Side-chain swaps in a minibinder against a bacterial transcriptional regulator

The target was a bacterial transcriptional regulator with this sequence: MLRRRKNKTPPLPPLCPLTECMRLLGGAWTANIVWRLSGDPRRFSELRSDIPRISAKVLSAKLRALEENGVLTRHAVASSPPSVEYALTPLGRELLPVIDTIVQVGMKLQRMQAAMPRSAPGSPRRPRAPATHRT

The starting minibinder had this sequence: SNEEIKRELARKLGEALEYMIENGLINEEALRYFREIAKAIDEGDLRRAREILEELLEYLESQ

Structure prediction before any mutation:
């Protein structure tokens, strides 16, 4: 509904539930990537660790798109093995309040969905003691 | 319902973010809109949040 284009490009493929999910996930990847860069520059492997479930292919494509749009820069790091770091540009830093807003909205929605009361207050399932495994 | 409205708000905010990036429309006015939307959501005023989101989209389109 909110797709507004100023020029007429070929139409996208017909919408489907998977397309809707990929659009949402793509938005989540972009916002997550920018958010993770809000502090220090990050290496590719660090971003992969920071964002579970993102594939290397998807992360690489998103980083390339963000660089092309002037949101972040990429620079080589003298290391072993050689690697690259990504950092927000001044323009990218101006996105941080936007990202914060989107994250806060998403978190509030997640909390409201997850805040359903337990259906059986005296249920046989007792509260789980925290199982801390420090191995 | 409120849950459906909140999901729609989150989806449209993500779309606005992508639109801003793709069209180079990252600026303080757009940021102000996002902050006002977040405030309205914190206050539980989802109707106001949706209205402000529509204003943001009109602003972005006019740029």
């Amino acid at each position: 509904m909110l797709r507004r284009r100023k020029n007429k490009t070929p139409p996208l493929p017909p919408l489907c539930p998977l397309t809707e999910c990929m659009r949402l996930l793509g938005g989540a990847w972009t916002a997550n990537i920018v958010w993770r860069l809000s502090g220090d520059p990050r290496r590719f492997s660090e971003l992969r660790s920071d964002i579970p479930r993102i594939s290397a292919k998807v992360l690489s494509a998103k980083l390339r798109a963000l660089e092309e749009n002037g949101v972040l820069t990429r620079h080589a790091v003298a290391s072993s093995p050689p690697s690259v770091e990504y950092a927000l540009t001044p323009l990218g830093r101006e996105l941080l309040p936007v990202i914060d807003t989107i994250v806060q909205v998403g978190m509030k929605l997640q909390r409201m969905q997850a805040a359903m009361p337990r259906s059986a207050p005296g249920s046989p399932r007792r509260p789980r003691a925290p199982a801390t495994h420090r191995t | 319902s409120n849950e459906e409205i909140k999901r729609e708000l989150a989806r449209k905010l993500g779309e606005a973010l992508e639109y801003m990036i793709e069209n180079g429309l990252i600026n303080e006015e757009a940021l102000r809109y996002f902050r006002e939307i977040a405030k309205a959501i914190d206050e539980g005023d989802l109707r106001r949040a949706r209205e402000i989101l529509e204003e943001l989209l009109e602003y972005l389109e006019s740029q």

Every structure and outcome described here came from computation, so each judgment of binding reflects a predicted interface score and not an experiment.

The first design carried p.Lys12Met, in helix 1 of the binder, and it was level with the start by the score. The swap removed a positive charge while keeping a long, flexible side chain. Neither version could be placed reliably on the target, and the start remained the running best.

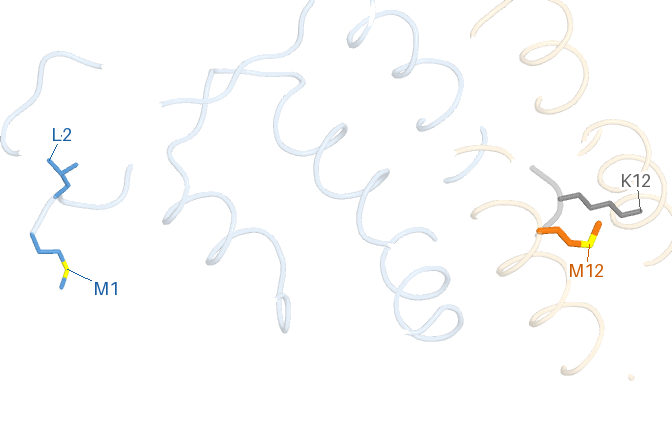
The binder swap p.Lys12Met is shown with target Met1 and Leu2, with the old side chain in gray, the new one in orange and the target residues in blue. The close-ups each come from a single predicted structure, whose polar contacts are dashed; only those that persist from model to model count as bonds in the text.

Next door in helix 1, p.Leu13Thr was inferior by the score. Threonine is more polar than leucine and less suited to a helix, which may have unsettled the binder's fold. With the binding position uncertain before and after, no contact could explain the decline.

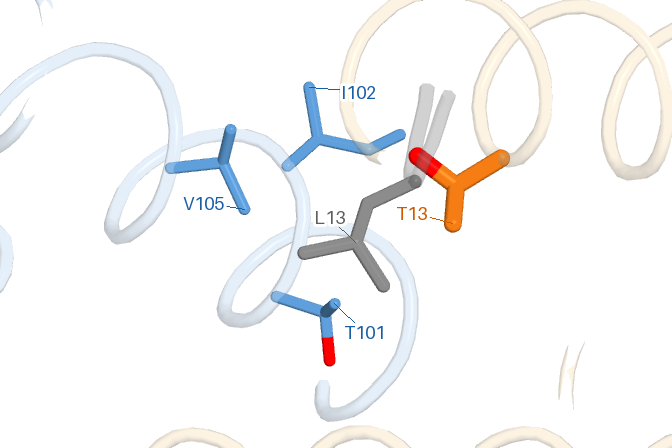
The swap p.Leu13Thr is shown with target Thr101, Ile102 and Val105.

The swap p.Tyr19Phe, also in helix 1, scored about the same as the running best. It kept the aromatic ring and removed the hydroxyl, and the binder's placement remained unresolved.

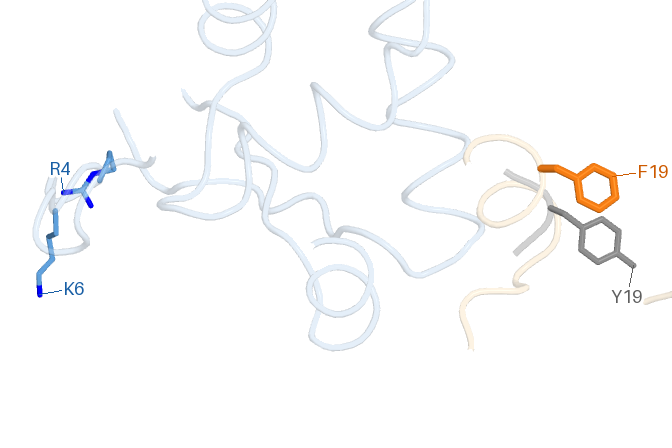
The swap p.Tyr19Phe appears with target Arg4 and Lys6.

In helix 2, p.Arg35Phe gave a design that scored as inferior. An aromatic ring replaced a flexible, charged side chain, but neither model of the complex was dependable enough to show why that hurt.

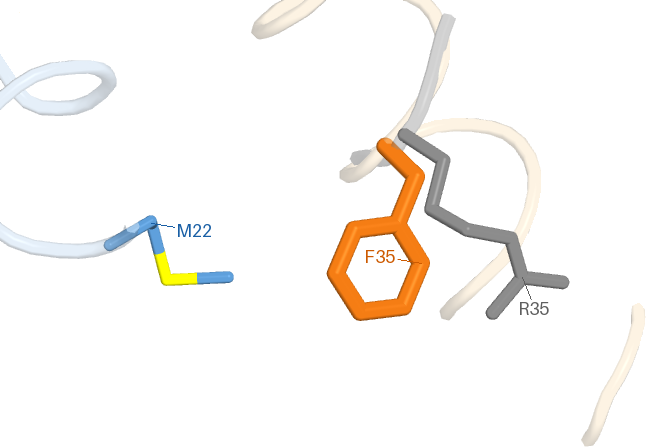
The swap p.Arg35Phe is drawn with target Met22, with the old binder superimposed on the new pose.

Shortening a binder loop residue with p.Ile26Val left the score essentially unchanged. Both side chains are branched and hydrophobic, and the conservative exchange did not give the binder a well-defined site.

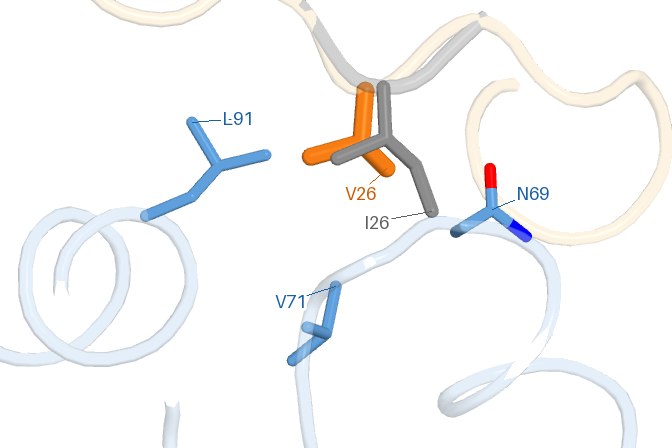
The swap p.Ile26Val is drawn with target Asn69, Val71 and Leu91, with the old binder overlaid on the new pose.

The design with p.Leu57Phe, in helix 3, was on a par with the running best. The position stayed hydrophobic and gained bulk, while the arrangement of the two proteins stayed uncertain.

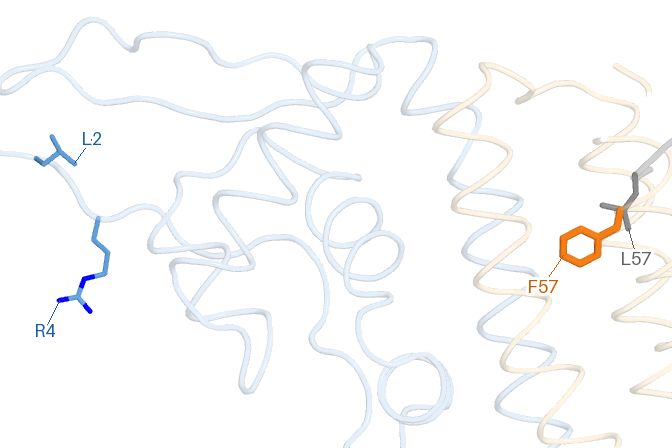
The swap p.Leu57Phe is shown with target Leu2 and Arg4.

Back in helix 2, p.Phe34Glu proved inferior by the score. Trading a large aromatic ring for a carboxylate plausibly removed nonpolar surface useful for folding or for meeting the target, although neither design offered trustworthy contacts to confirm this.

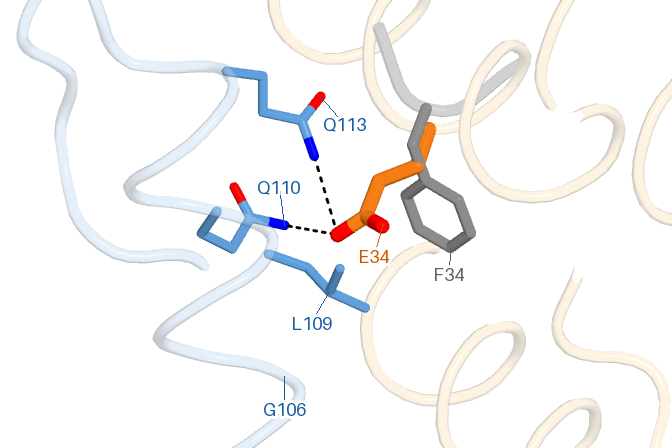
The swap p.Phe34Glu appears with target Gly106, Leu109, Gln110 and Gln113, with the old binder superimposed on the new pose.

The swap p.Leu57Asp made no appreciable difference to the score, and the placement was again unreliable. An aromatic ring and a small acid had thus fared alike at this helix 3 position. That was weak evidence of tolerance, since a design without a settled interface may have little to lose.

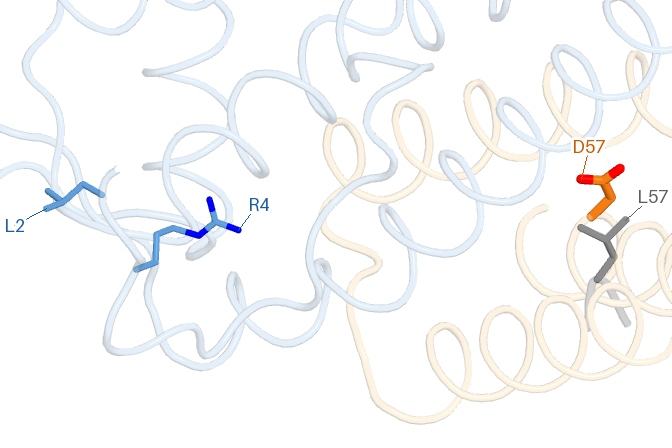
The swap p.Leu57Asp is shown with target Leu2 and Arg4.

At the adjacent position, p.Glu58Met also roughly tied with the running best. Replacing a negative charge on helix 3 with a nonpolar chain brought no convincing binding mode.

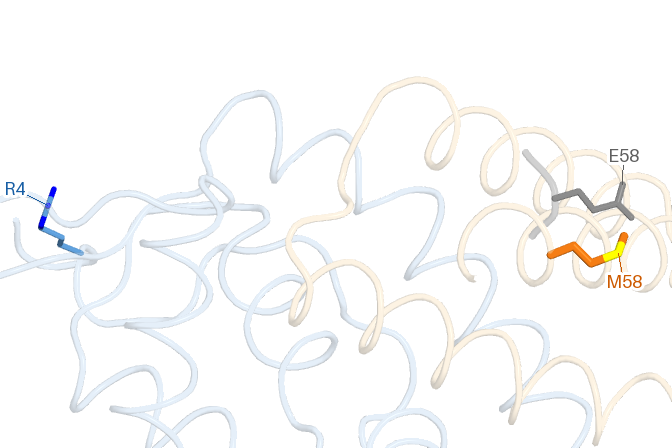
The swap p.Glu58Met is drawn with target Arg4.

The double swap p.Leu13Tyr/p.Glu15Asn, in helix 1, was inferior by the score, so the start was still the running best. There were no reliable contacts to compare. Tyrosine might have crowded the fold, and asparagine favors helices less than glutamate does, but their effects could not be separated.

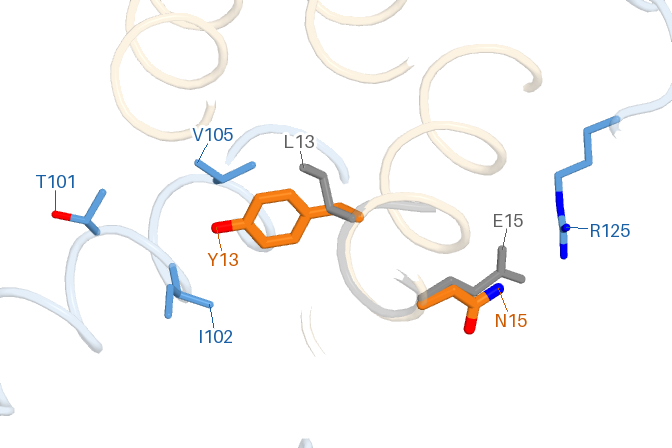
The pair p.Leu13Tyr/p.Glu15Asn appears with target Thr101, Ile102, Val105 and Arg125, with the old binder overlaid on the new pose.

The swap p.Gly14Val, in helix 1, was superior by the score and became the running best. The glycine version had lacked a dependable placement, whereas Val14 now rested against target Leu25, Ala28 and Ile102. Glycine has no side chain to offer such a hydrophobic patch, and valine probably supplied a compact knob that helped locate the helix on it.

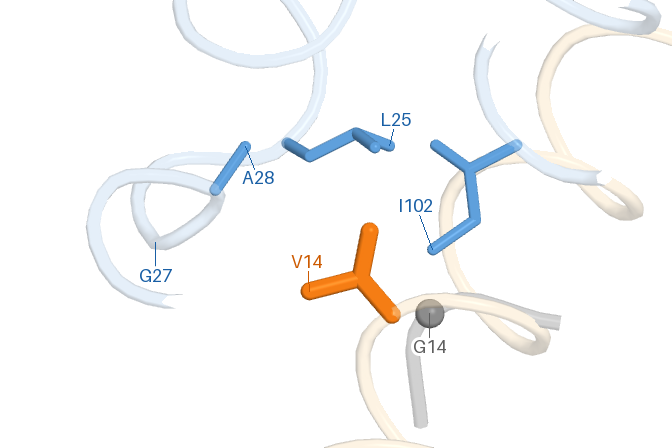
The swap p.Gly14Val is shown with target Leu25, Gly27, Ala28 and Ile102.

Made with Val14 in place, p.Leu31Val in helix 2 was far superior by the score and was carried forward. Leu31 had only grazed target Glu94 and Val98, while Val31 sat against target Pro97. Further along the helix, binder Arg35 gained contact with target Pro97, and binder Ala38 with target Thr101. The shorter side chain seemingly let helix 2 lie more closely along the target, so that trimming one residue improved the fit over several turns.

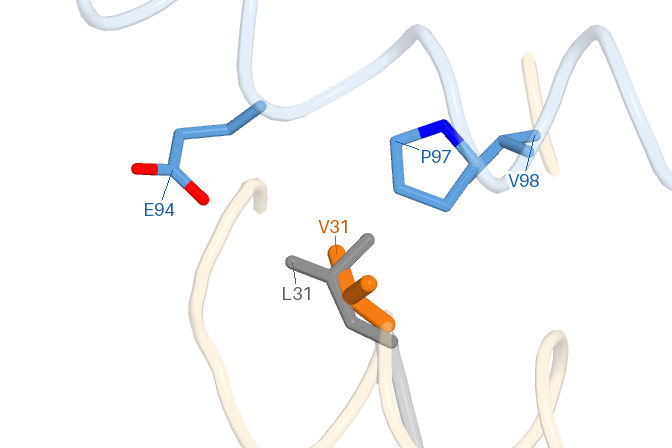
The swap p.Leu31Val is shown with target Glu94, Pro97 and Val98.

Adding p.Ala38Lys to the design with both valines gave a comparable score, and the swap was not kept. Ala38, in helix 2, had touched target Thr101. Lysine preserved that contact and also lay against target Asp100, forming a salt bridge with it. Such a bridge can yield little net benefit, perhaps here because the charges had to shed water and the long side chain lost freedom.

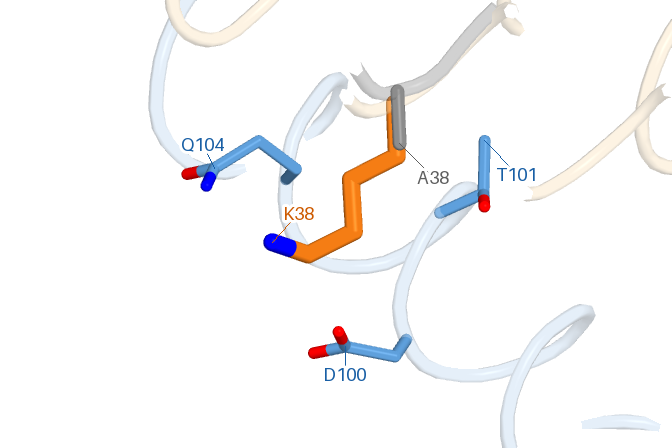
The swap p.Ala38Lys appears with target Asp100, Thr101 and Gln104.

In the loop after helix 1, p.Gly24Arg was about equal to the running best by the score and was also left behind. Gly24 had made no persistent contact with the target, whereas arginine formed hydrogen bonds to the backbone of target Glu68 and to target Asn69. These may simply have replaced bonds that water could supply. Extra contacts in a model did not necessarily mean stronger predicted binding.

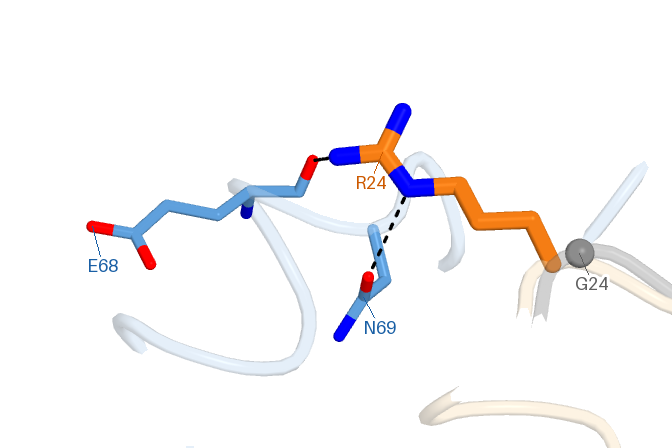
The swap p.Gly24Arg is drawn with target Glu68 and Asn69.

The double swap p.Lys6Ile/p.Arg47Glu scored as far superior, and both changes joined the two valines in the running best. In helix 1, binder Lys6 had lain against target Lys108, Leu109 and Met112, and Ile6 retained the contacts with Lys108 and Leu109. Isoleucine may have suited the nonpolar parts of those side chains while removing a positive charge from beside target Lys108. Binder position 47, in helix 3, had no lasting target contact as either arginine or glutamate, but reversing its charge could have affected the fold or longer-range electrostatics. Neither swap was tried alone, so the gain belonged to the pair.

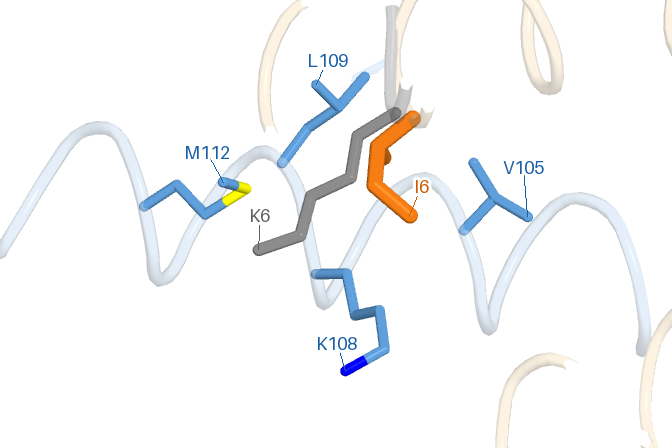
The swap p.Lys6Ile is shown with target Val105, Lys108, Leu109 and Met112.

A charge reversal in helix 1, p.Glu18Lys, was far inferior by the score and was discarded. Glu18 had nestled against target Thr30 and formed a hydrogen bond with it. With lysine there, the binder could no longer be placed with confidence. A carboxylate accepts hydrogen bonds, whereas the charged amine of lysine only donates them, so the swap probably removed a polar anchor. The positive charge itself may also have been unfavorable.

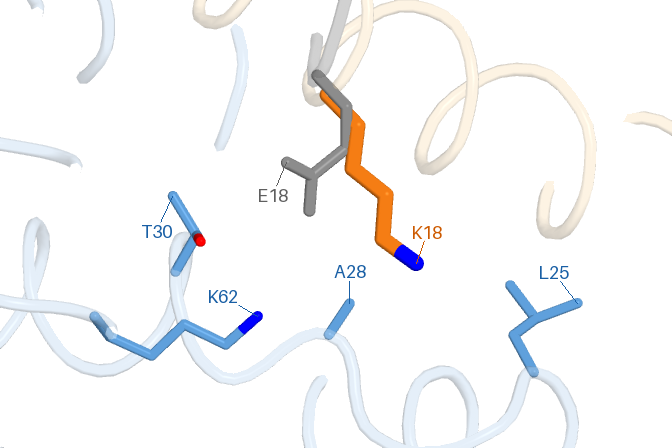
The swap p.Glu18Lys appears with target Leu25, Ala28, Thr30 and Lys62.

The swap p.Val31Leu restored the original helix 2 residue and was inferior by the score, so valine stayed. The side chain exchanged its contact with target Pro97 for one with target Glu94. Binder Arg35 also lost touch with target Pro97, as did binder Leu17 with target Ile99. Valine had now outscored leucine in two backgrounds, supporting the inference that the longer side chain disturbed the seating of the binder.

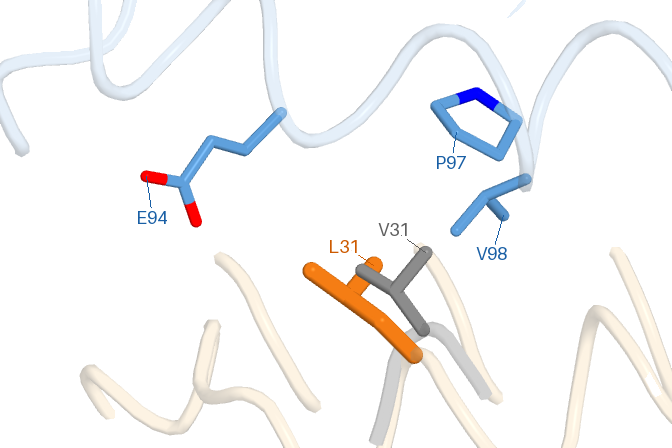
The swap p.Val31Leu is shown with target Glu94, Pro97 and Val98.

The best design overall was p.Lys6Ile/p.Gly14Val/p.Leu31Val/p.Arg47Glu. It was far superior to the start by the score, and its interface was predicted with confidence.

Its sequence was: SNEEIIRELARKLVEALEYMIENGLINEEAVRYFREIAKAIDEGDLERAREILEELLEYLESQ

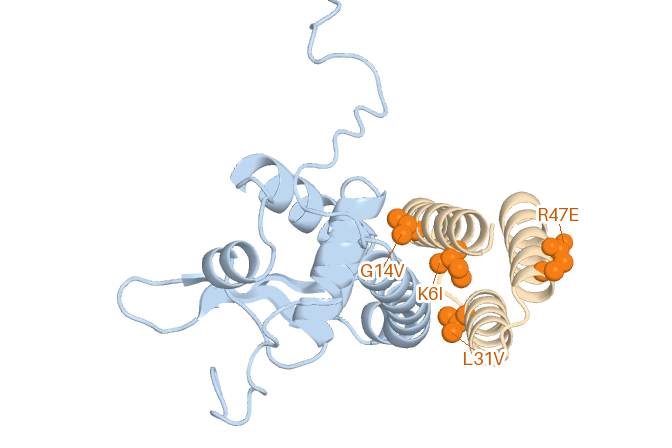
The whole final complex is shown with the target in pale blue, the binder in pale orange and the side chains that differ from the start as orange spheres.

Taken together, the predictions favored a mostly hydrophobic face built from binder helices 1 and 2. At its center, Val14 met target Ala28 and Ile102, and binder Leu17 lay among target Ala31, Leu95, Val98, Ile99 and Ile102. Binder Ile21 covered target Leu66, Asn69, Val71 and Leu95, while Ile26 in the binder loop reached target Leu91 and Leu95. Near the beginning of helix 1, Ile6 touched target Lys108 and Leu109, binder Arg7 also met Leu109, and binder Glu3 lay against target Met112 and hydrogen-bonded to target Gln113.

Helix 2 followed the target helix from Pro97 to Lys108. Binder Val31 and Arg35 met target Pro97, and binder Phe34, Ile37 and Ala38 gathered around target Thr101, with Phe34 also touching target Val98. Binder Ile41 reached target Gln104 and Lys108, and backbone hydrogen bonds linked binder Phe34 to target Thr101 and binder Ala38 to target Gln104. Many interface positions, including binder Leu17 and Ile21, were never varied, so their roles rested on the modelled structure alone.

For a new binder, the predictions most clearly favored a compact hydrophobic side chain at position 14, valine over leucine at 31, and glutamate at 18 to pair with target Thr30. They also favored Ile6 and Glu47 taken together, while added polar contacts from positions 24 and 38 brought no evident benefit. The choices to avoid were glycine at 14, leucine at 31 and especially lysine at 18. On the weaker evidence of designs with uncertain placement, the predictions also favored leucine over threonine at 13, Leu13 with Glu15 over the tyrosine and asparagine pair, phenylalanine over glutamate at 34, and arginine over phenylalanine at 35.